User: The target is a DUF4890 domain-containing protein from Bacteroidales.

Target sequence: MTVLCSLPMSAQKRGQRLSPEEMVNKKVEQLDKVLTLTDSQEKSVRSLYTDFYSKAIKREERKAKLDELNKSIEALLTDEQKKAFTEWNSKKAERASKRKQ

Starting nanobody: DVQLVESGGGLVQPGGSLRLSCAASGRISSSNLMGWFRQAPGKEREFVVAILVDRIFDDAVSLEGRFTISRDNAKNTVYLQINSLRPEDTAVYYCASRQGFGFDPARIEEQMDYWGQGTLVTVSS

A model of the two together, with the target as the first chain:
């Protein structure tokens, strides 16, 4: 028994990658901070991330699948939110490029 | 592999209502875009409505709000409720789905990967 009783506890994340559910929560929270999602949008975005992280994705397919996911998210957004989303993703790409340099 | 099976078509009176069903089998979920199209005799197939999770894509102005899509995730089924039926609504109605994520809302039809066989709706003259 034992360890299973503590499954929702963050202490189980020592030296391990986030669970799919934890990753979904993190992504939805990050997006909401940037975009100020409505309740309906948050539910839909959560469903998209949940489906995405529930699948085993090959390493070589990950970028393409993430690009597809981002397009699905964009389809849920207002024009104003799309602008913020694009800017936020551009800043993430810029930081990733500088880190590789 | 995805199979889409429409049902619920038939002969109806003007002013009546009809609900079409599209049962999806295979690897499809609410995260996949699903939609309804129709093709009237002698006309090109046209987009009616689509749904991604809870987000609906339609032209409510041109369709006058008479077409409503809904989804039952437990049954993996989408529905098309058609109200205030008119003779010009006579068409074969198709269900379609996109297997992957991501799509351009301006070109929904070209991005559908699977199509049902269609169900005929005839509004009596």
């Amino acid at each position: 028994m034992t360890v299973l009783c503590s499954l929702p506890m963050s202490a189980q994340k020592r030296g391990q990658r986030l669970s799919p559910e934890e990753m979904v929560n993190k992504k939805v929270e990050q997006l909401d901070k940037v975009l100020t999602l409505t309740d309906s949008q948050e539910k839909s975005v959560r469903s998209l991330y949940t489906d995405f992280y529930s699948k085993a994705i090959k390493r070589e397919e990950r970028k393409a699948k993430l690009d597809e996911l981002n397009k699905s998210i964009e389809a849920l957004l207002t024009d104003e939110q799309k602008k913020a989303f694009t800017e936020w993703n551009s800043k993430k790409a810029e930081r990733a490029s500088k880190r590789k340099q | 592999d995805v199979q889409l099976v429409e049902s619920g078509g038939g002969l109806v009176q003007p002013g009546g209502s009809l609900r079409l069903s599209c049962a999806a089998s295979g690897r499809i979920s609410s995260s996949n875009l699903m939609g309804w199209f129709r093709q009237a005799p002698g006309k090109e197939r046209e987009f009616v409505v689509a749904i991604l999770v809870d987000r609906i894509f339609d032209d409510a102005v041109s369709l006058e709000g008479r077409f409503t899509i809904s989804r039952d995730n437990a049954k993996n089924t989408v529905y098309l409720q058609i109200n205030s039926l008119r003779p010009e609504d006579t068409a074969v109605y198709y269900c379609a789905s996109r297997q992957g994520f991501g799509f351009d809302p301006a070109r929904i039809e070209e991005q559908m990967d699977y199509w049902g066989q269609g169900t005929l709706v005839t509004v009596s003259s």

Expert: All structures and mutation effects here are inferred from computer predictions, not measured.

User: Numbering sequentially along each chain, what does lysine in place of the nanobody's Arg98, in CDR3, do?

Expert: Arg98 has no known partner, as the starting design has no reliable pose. The predicted effect is strongly positive, and this becomes the baseline. Lys98 makes no stable target contact, so it may act indirectly, through the loop's shape.

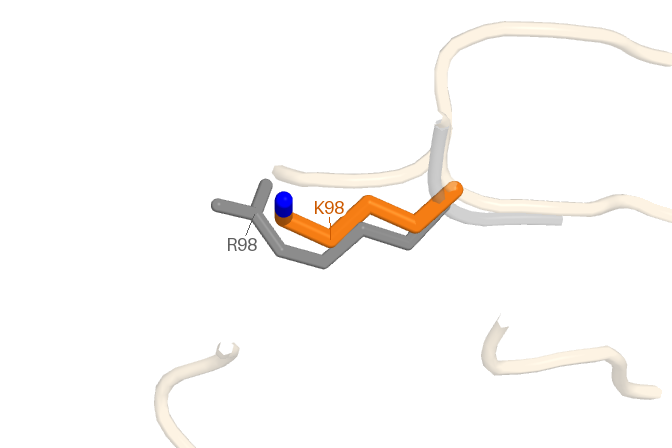
Lys98 (orange) replaces Arg98 (gray), with no target residues, otherwise blue, close enough to draw. Only one of the repeated predictions is pictured each time, with dashes for its possible hydrogen bonds; the text goes by what most predictions agree on, which may be fewer bonds.

User: What about leucine in place of Ser31 in CDR1, with glutamine for Phe101 and tyrosine for Gly102 in CDR3?

Expert: Ser31 hydrogen-bonds to target Asp51. Phe101 rests against the target's helices at Leu48, Asp51, Phe52, Glu68, Leu69 and Ser72, and Gly102's backbone bonds to Glu68 and Ser72. The predicted effect is strongly negative, leaving no reliable pose. Losing the ring or crowding the backbone bonds could each be responsible.

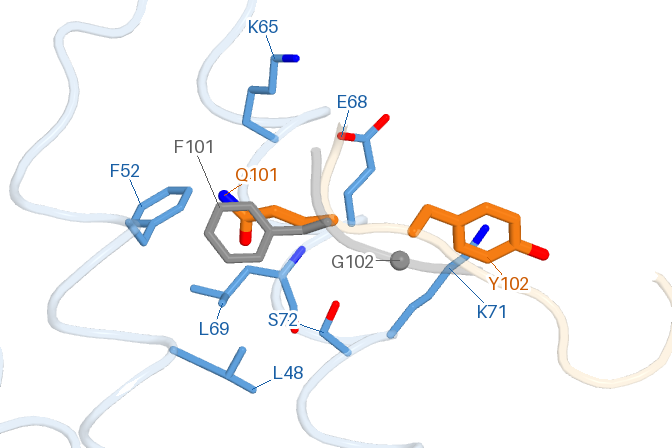
Gln101 and Tyr102, overlaid near target Leu48, Phe52 and Glu68.

User: And arginine in place of each of Leu52, Val53 and Phe101?

Expert: In CDR2, Leu52 touches target Ser72 and Val53 touches Ser44 and Leu48, the latter shared with Phe101. The design loses its defined pose, a large negative predicted effect. Three positive charges probably suit this partly hydrophobic surface poorly.

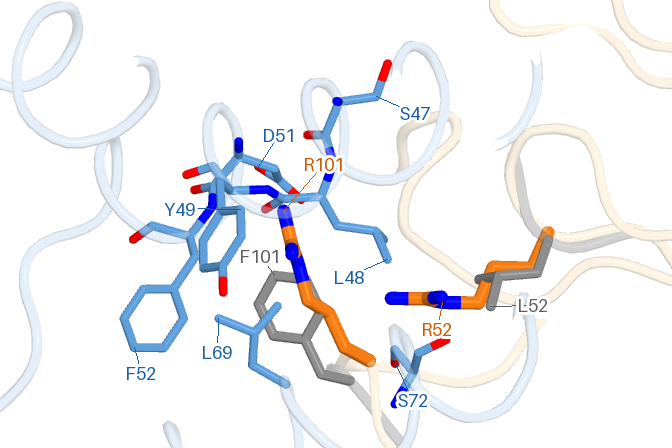
Arg101 and Arg52, overlaid near target Leu48, Phe52 and Ser72.

User: Tyrosine in place of Asp54, with valine for Phe103?

Expert: Asp54 grazes target Ser44, and Phe103 lies against Ala75. The predicted effect is sharply negative, with no dependable placement. Added bulk at 54 or a shorter, branched residue at 103 might be the cause.

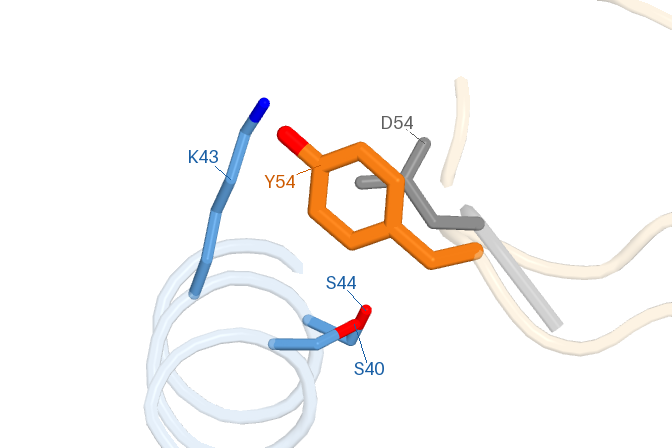
Tyr54, overlaid near target Ser40, Lys43 and Ser44.

User: Tyrosine in place of Phe101, with arginine for Glu109?

Expert: Phe101 covers the patch around target Leu48, Phe52 and Leu69, while Glu109 has no lasting contact. Here the predicted effect is positive, making a new baseline. Tyr101 still packs on Phe52, Glu68 and Leu69 and hydrogen-bonds to Asp51 and the Phe52 backbone, though Ser31 loses its bond to Asp51. The hydroxyl may help, but so may Arg109, despite having no steady partner.

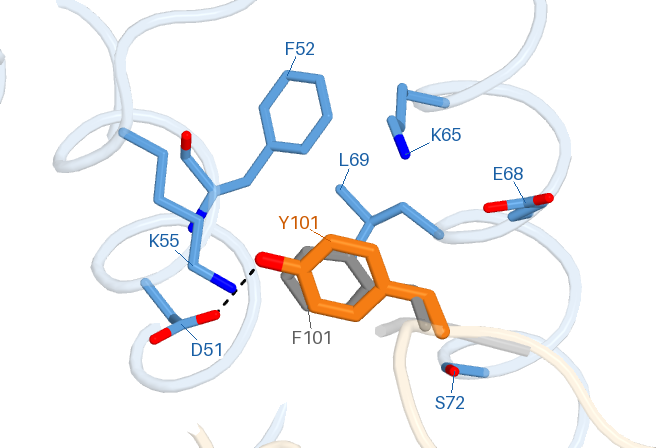
Tyr101 near target Asp51, Phe52, Glu68 and Leu69.

User: Alanine in place of Leu52, with arginine for Tyr101?

Expert: Leu52 meets target Ser72, and Tyr101 supplies ring packing and hydrogen bonds. A large negative effect is predicted, and the pose becomes uncertain. Both mutations remove hydrophobic surface, which likely matters here.

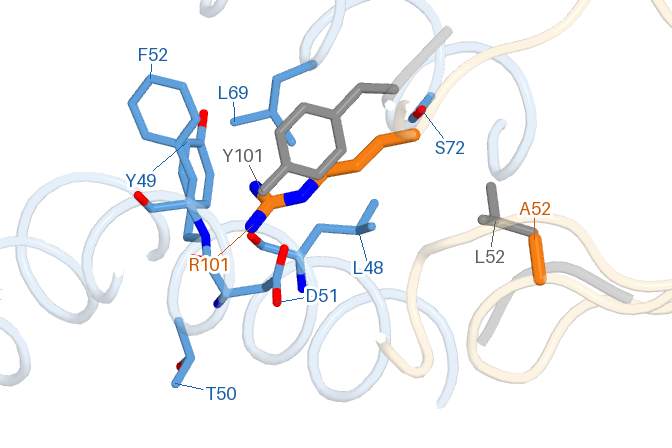
Arg101 and Ala52, overlaid near target Leu48, Phe52 and Ser72.

User: Methionine in place of Phe103?

Expert: Phe103 leans on target Ala75. The predicted effect is neutral, so the baseline stays. Met103 keeps that contact, suggesting that a flexible hydrophobic chain can stand in for the ring.

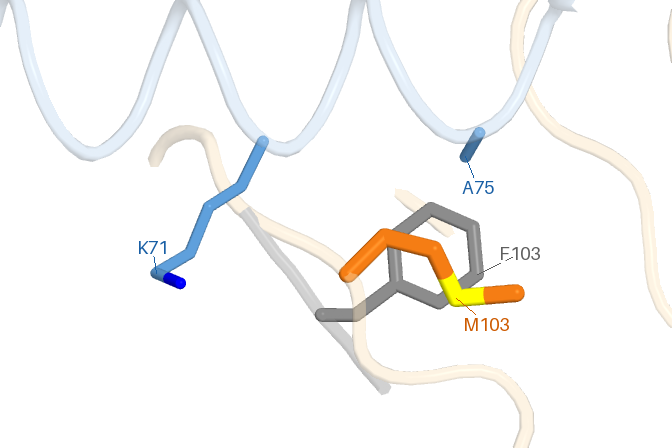
Met103 near target Lys71 and Ala75.

User: Threonine in place of Ser31, with serine for Leu52?

Expert: Ser31 sits against target Asp51, and Leu52 against Ser72. This pair's predicted effect is strongly negative, and no clear pose remains. Losing leucine's bulk is a plausible cause, though threonine may contribute.

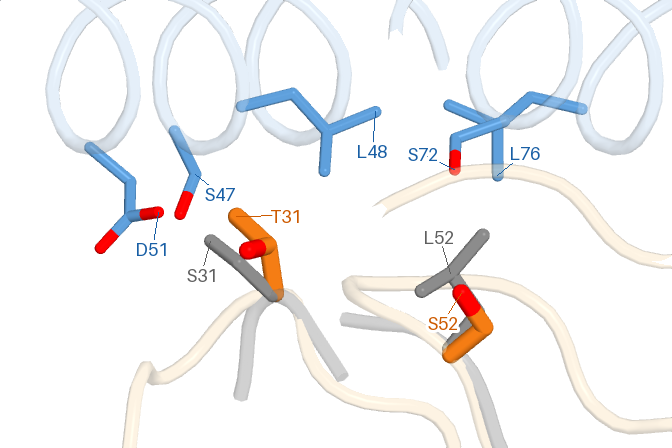
Thr31 and Ser52, overlaid near target Asp51 and Ser72.

User: Glycine in place of both Ser30 and Ser31, with arginine for Tyr101?

Expert: Ser30 brushes target Ser47, while Ser31 and Tyr101 both meet Asp51. The predicted effect is heavily negative, without a trustworthy pose. The glycines may loosen CDR1, and every design with Arg101 so far has lost its pose.

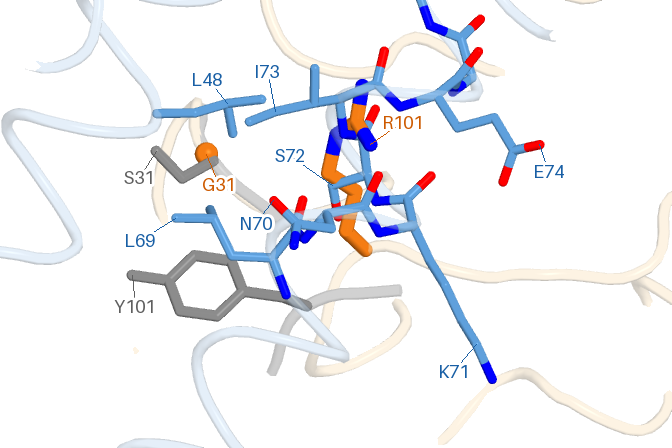
Arg101 and Gly31, overlaid with target Leu48, Leu69 and Ser72.

User: Threonine in place of Ile28?

Expert: Ile28, in CDR1, has no steady target contact. The predicted effect is strongly negative. Thr28 has none either, but other contacts shift: Leu52 moves from target Ser72 to Leu76, Tyr101 reaches Leu48, and Ser31 bonds to the Ser47 backbone. These shifts do not explain the drop; isoleucine may support the loop's shape.

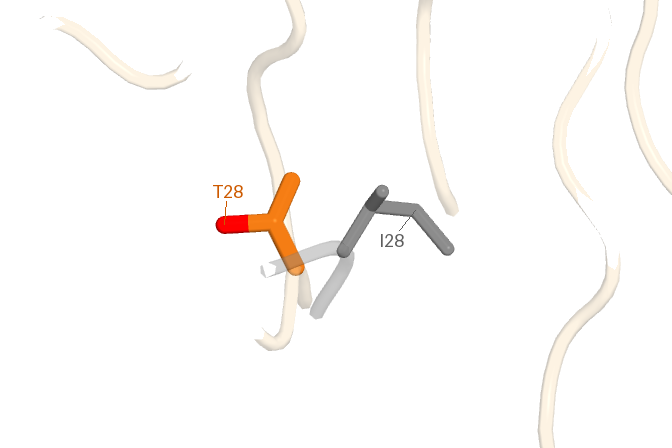
Thr28 with the earlier binder overlaid, and no target residue close enough to draw.

User: Leucine in place of Ser31, with serine for Asp54?

Expert: Ser31 touches target Asp51, and Asp54 just reaches Ser44. The model finds no convincing pose, a large negative predicted effect. Leucine may crowd Asp51, but the two mutations cannot be separated.

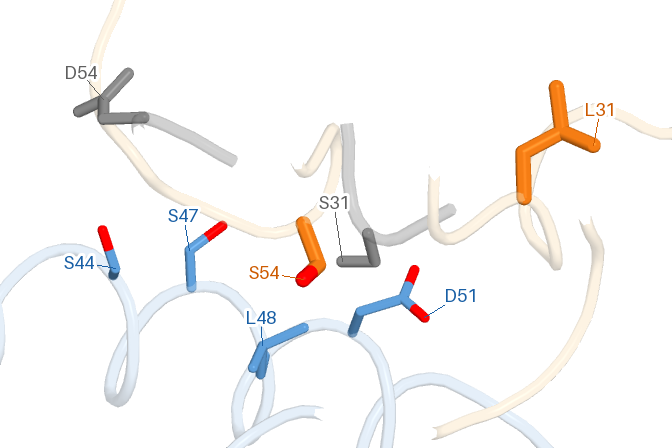
Leu31 and Ser54, overlaid near target Ser44 and Asp51.

User: Asparagine in place of Ser30?

Expert: Ser30 only skims target Ser47. The predicted effect is negative. Asn30 skims it too, so the contacts offer no explanation.

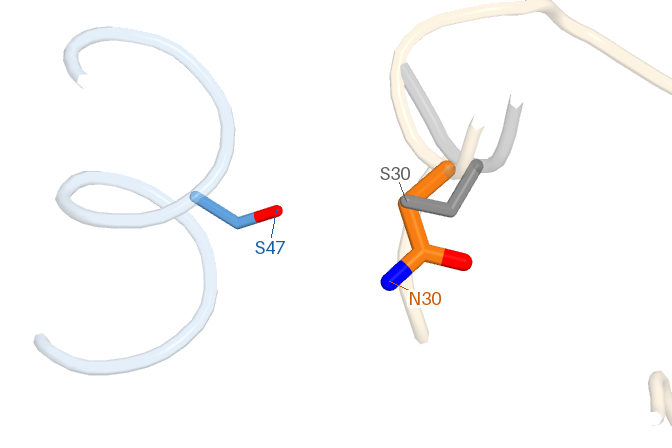
Asn30 near target Ser47.

User: Leucine in place of both Ser31 and Phe103?

Expert: Ser31 rests on target Asp51, and Phe103 on Ala75. Together they have a strongly negative predicted effect. Leu31 touches Ser47 and Asp51, and Leu103 keeps Ala75, but Leu52 loses Ser72. Bulk at 31 might be nudging the nanobody out of position.

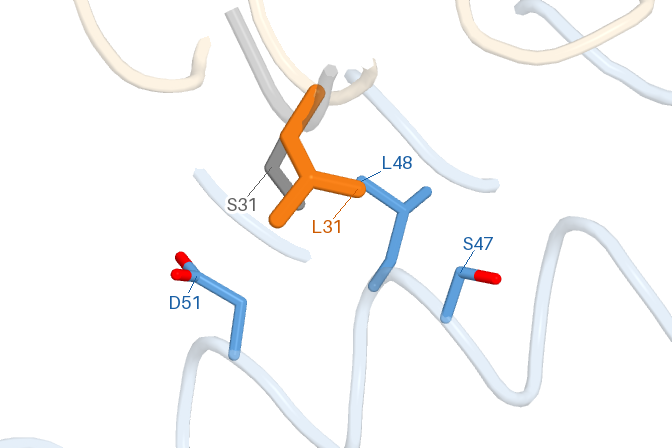
Leu31 near target Ser47, Leu48 and Asp51.

User: Arginine alone in place of Ser31?

Expert: Ser31 lies against the acidic target residue Asp51. The predicted effect is strongly negative. Arg31 packs on Leu48 and Asp51 without forming a salt bridge, so it probably adds awkward bulk with no reward for its charge.

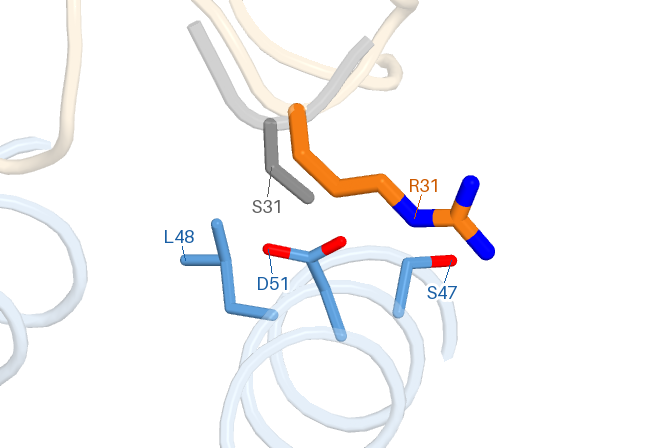
Arg31 near target Ser47, Leu48 and Asp51.

User: Phenylalanine in place of Tyr101, isoleucine for Phe103 and serine for Ala106?

Expert: Tyr101 bonds to target Asp51 and Phe52, Phe103 touches Ala75, and Ala106 has no steady partner. The predicted effect comes out negative. Phe101 gives up those bonds but regains Leu48 and Ser72, Ile103 touches Ser72 and Ala75, and Ser106 stays free. Ser31 and Val53 also reach target Ser47, and Pro105 reaches Ala75. The lost bonds or the branching at 103 could outweigh these additions.

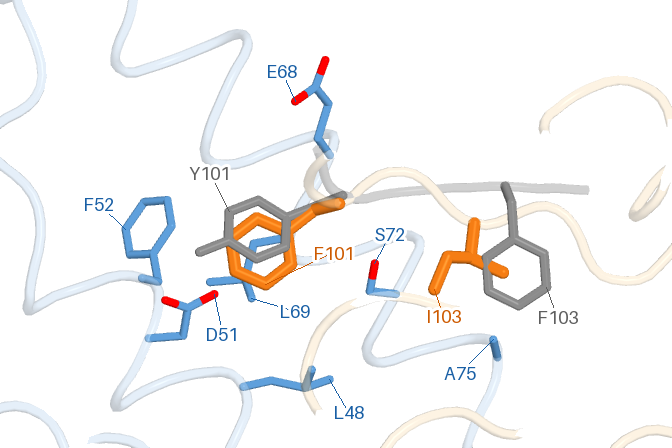
Phe101 and Ile103 near target Leu48, Phe52, Ser72 and Ala75.

User: Alanine in place of Leu33, again with phenylalanine for Tyr101 and serine for Ala106?

Expert: Of these, only Tyr101 holds the target, around Asp51 and Phe52. The predicted effect is positive, and this design becomes the baseline. Phe101 regains target Leu48, Ser29 and Ser31 both hydrogen-bond to Asp51, and Leu52 adds Leu76, while Phe103 leaves Ala75. Neither Ala33 nor Ser106 makes a stable contact. The difference from the previous design is having Ala33 and keeping Phe103; the smaller Ala33 may let CDR1 settle against Asp51.

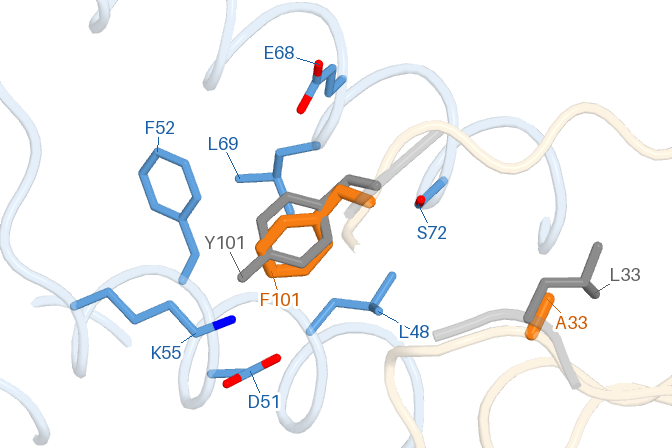
Phe101 and Ala33, with target Leu48, Asp51, Phe52 and Leu69.

User: Arginine alone in place of Leu52?

Expert: Leu52 now spans target Ser72 and Leu76. The predicted effect is strongly negative, with no settled pose. Since designs carrying alanine or serine here also lose their pose, the site seems to favor a sizeable hydrophobic group.

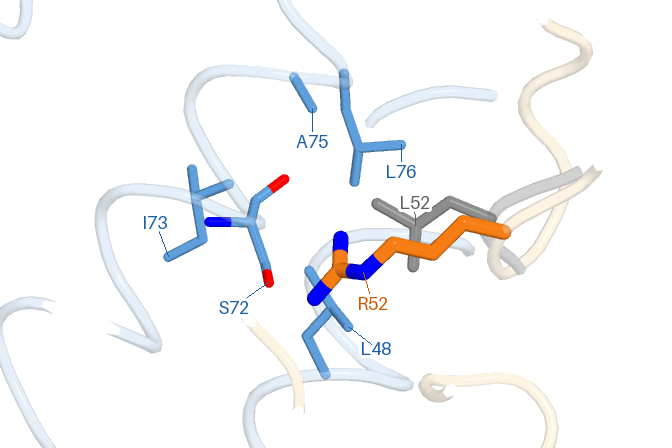
Arg52, overlaid near target Ser72 and Leu76.

User: Valine in place of Ser31?

Expert: Ser31 touches and hydrogen-bonds to target Asp51. The predicted effect is essentially neutral, and the baseline stands. Val31 packs against Ser47, Leu48 and Asp51, perhaps making up for the bonds to Asp51 that positions 29 and 31 both lose.

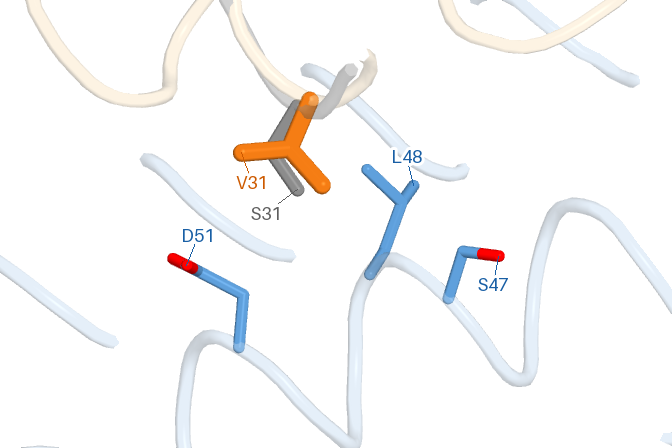
Val31 near target Ser47, Leu48 and Asp51.

User: Which design is best overall, and what does this target want?

Expert: The best carries Ala33, Lys98, Ser106 and Arg109, with Phe101 restored. It is predicted to be far better than the start, with a well-defined interface.

Final sequence: DVQLVESGGGLVQPGGSLRLSCAASGRISSSNAMGWFRQAPGKEREFVVAILVDRIFDDAVSLEGRFTISRDNAKNTVYLQINSLRPEDTAVYYCASKQGFGFDPSRIREQMDYWGQGTLVTVSS

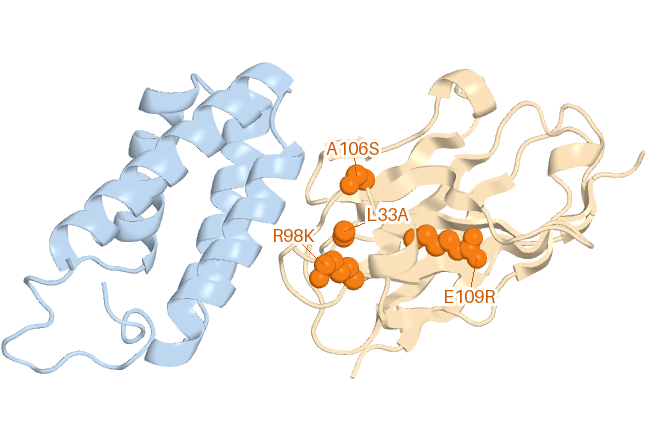
The final complex, with the target pale blue, the nanobody pale orange and side chains changed from the start as orange spheres.

The predictions favor an aromatic ring at nanobody position 101, against target Leu48, Phe52 and Leu69. Beside it, the backbones of Gly102 and Phe103 bond to Ser72, Gly102 also bonds to Glu68, Asp104 forms a salt bridge with Lys71, and Pro105 touches Ala75. Position 103 also appears to accept methionine.

In CDR2, they favor leucine at 52 against target Ser72 and Leu76, with Val53 on Ser44 and Leu48, Arg55 on Leu76 and Phe57 on Ala75. In CDR1, they favor compact residues: Ser29 and Ser31 bond to target Asp51, and valine is tolerated at 31. Away from direct contact, Lys98 and Ile28 are worth keeping.

The predictions argue against arginine at 31 or 52 and asparagine at 30. Less certainly, since these appear only in combinations, they disfavor leucine at 31, small residues at 52 and losing the ring at 101.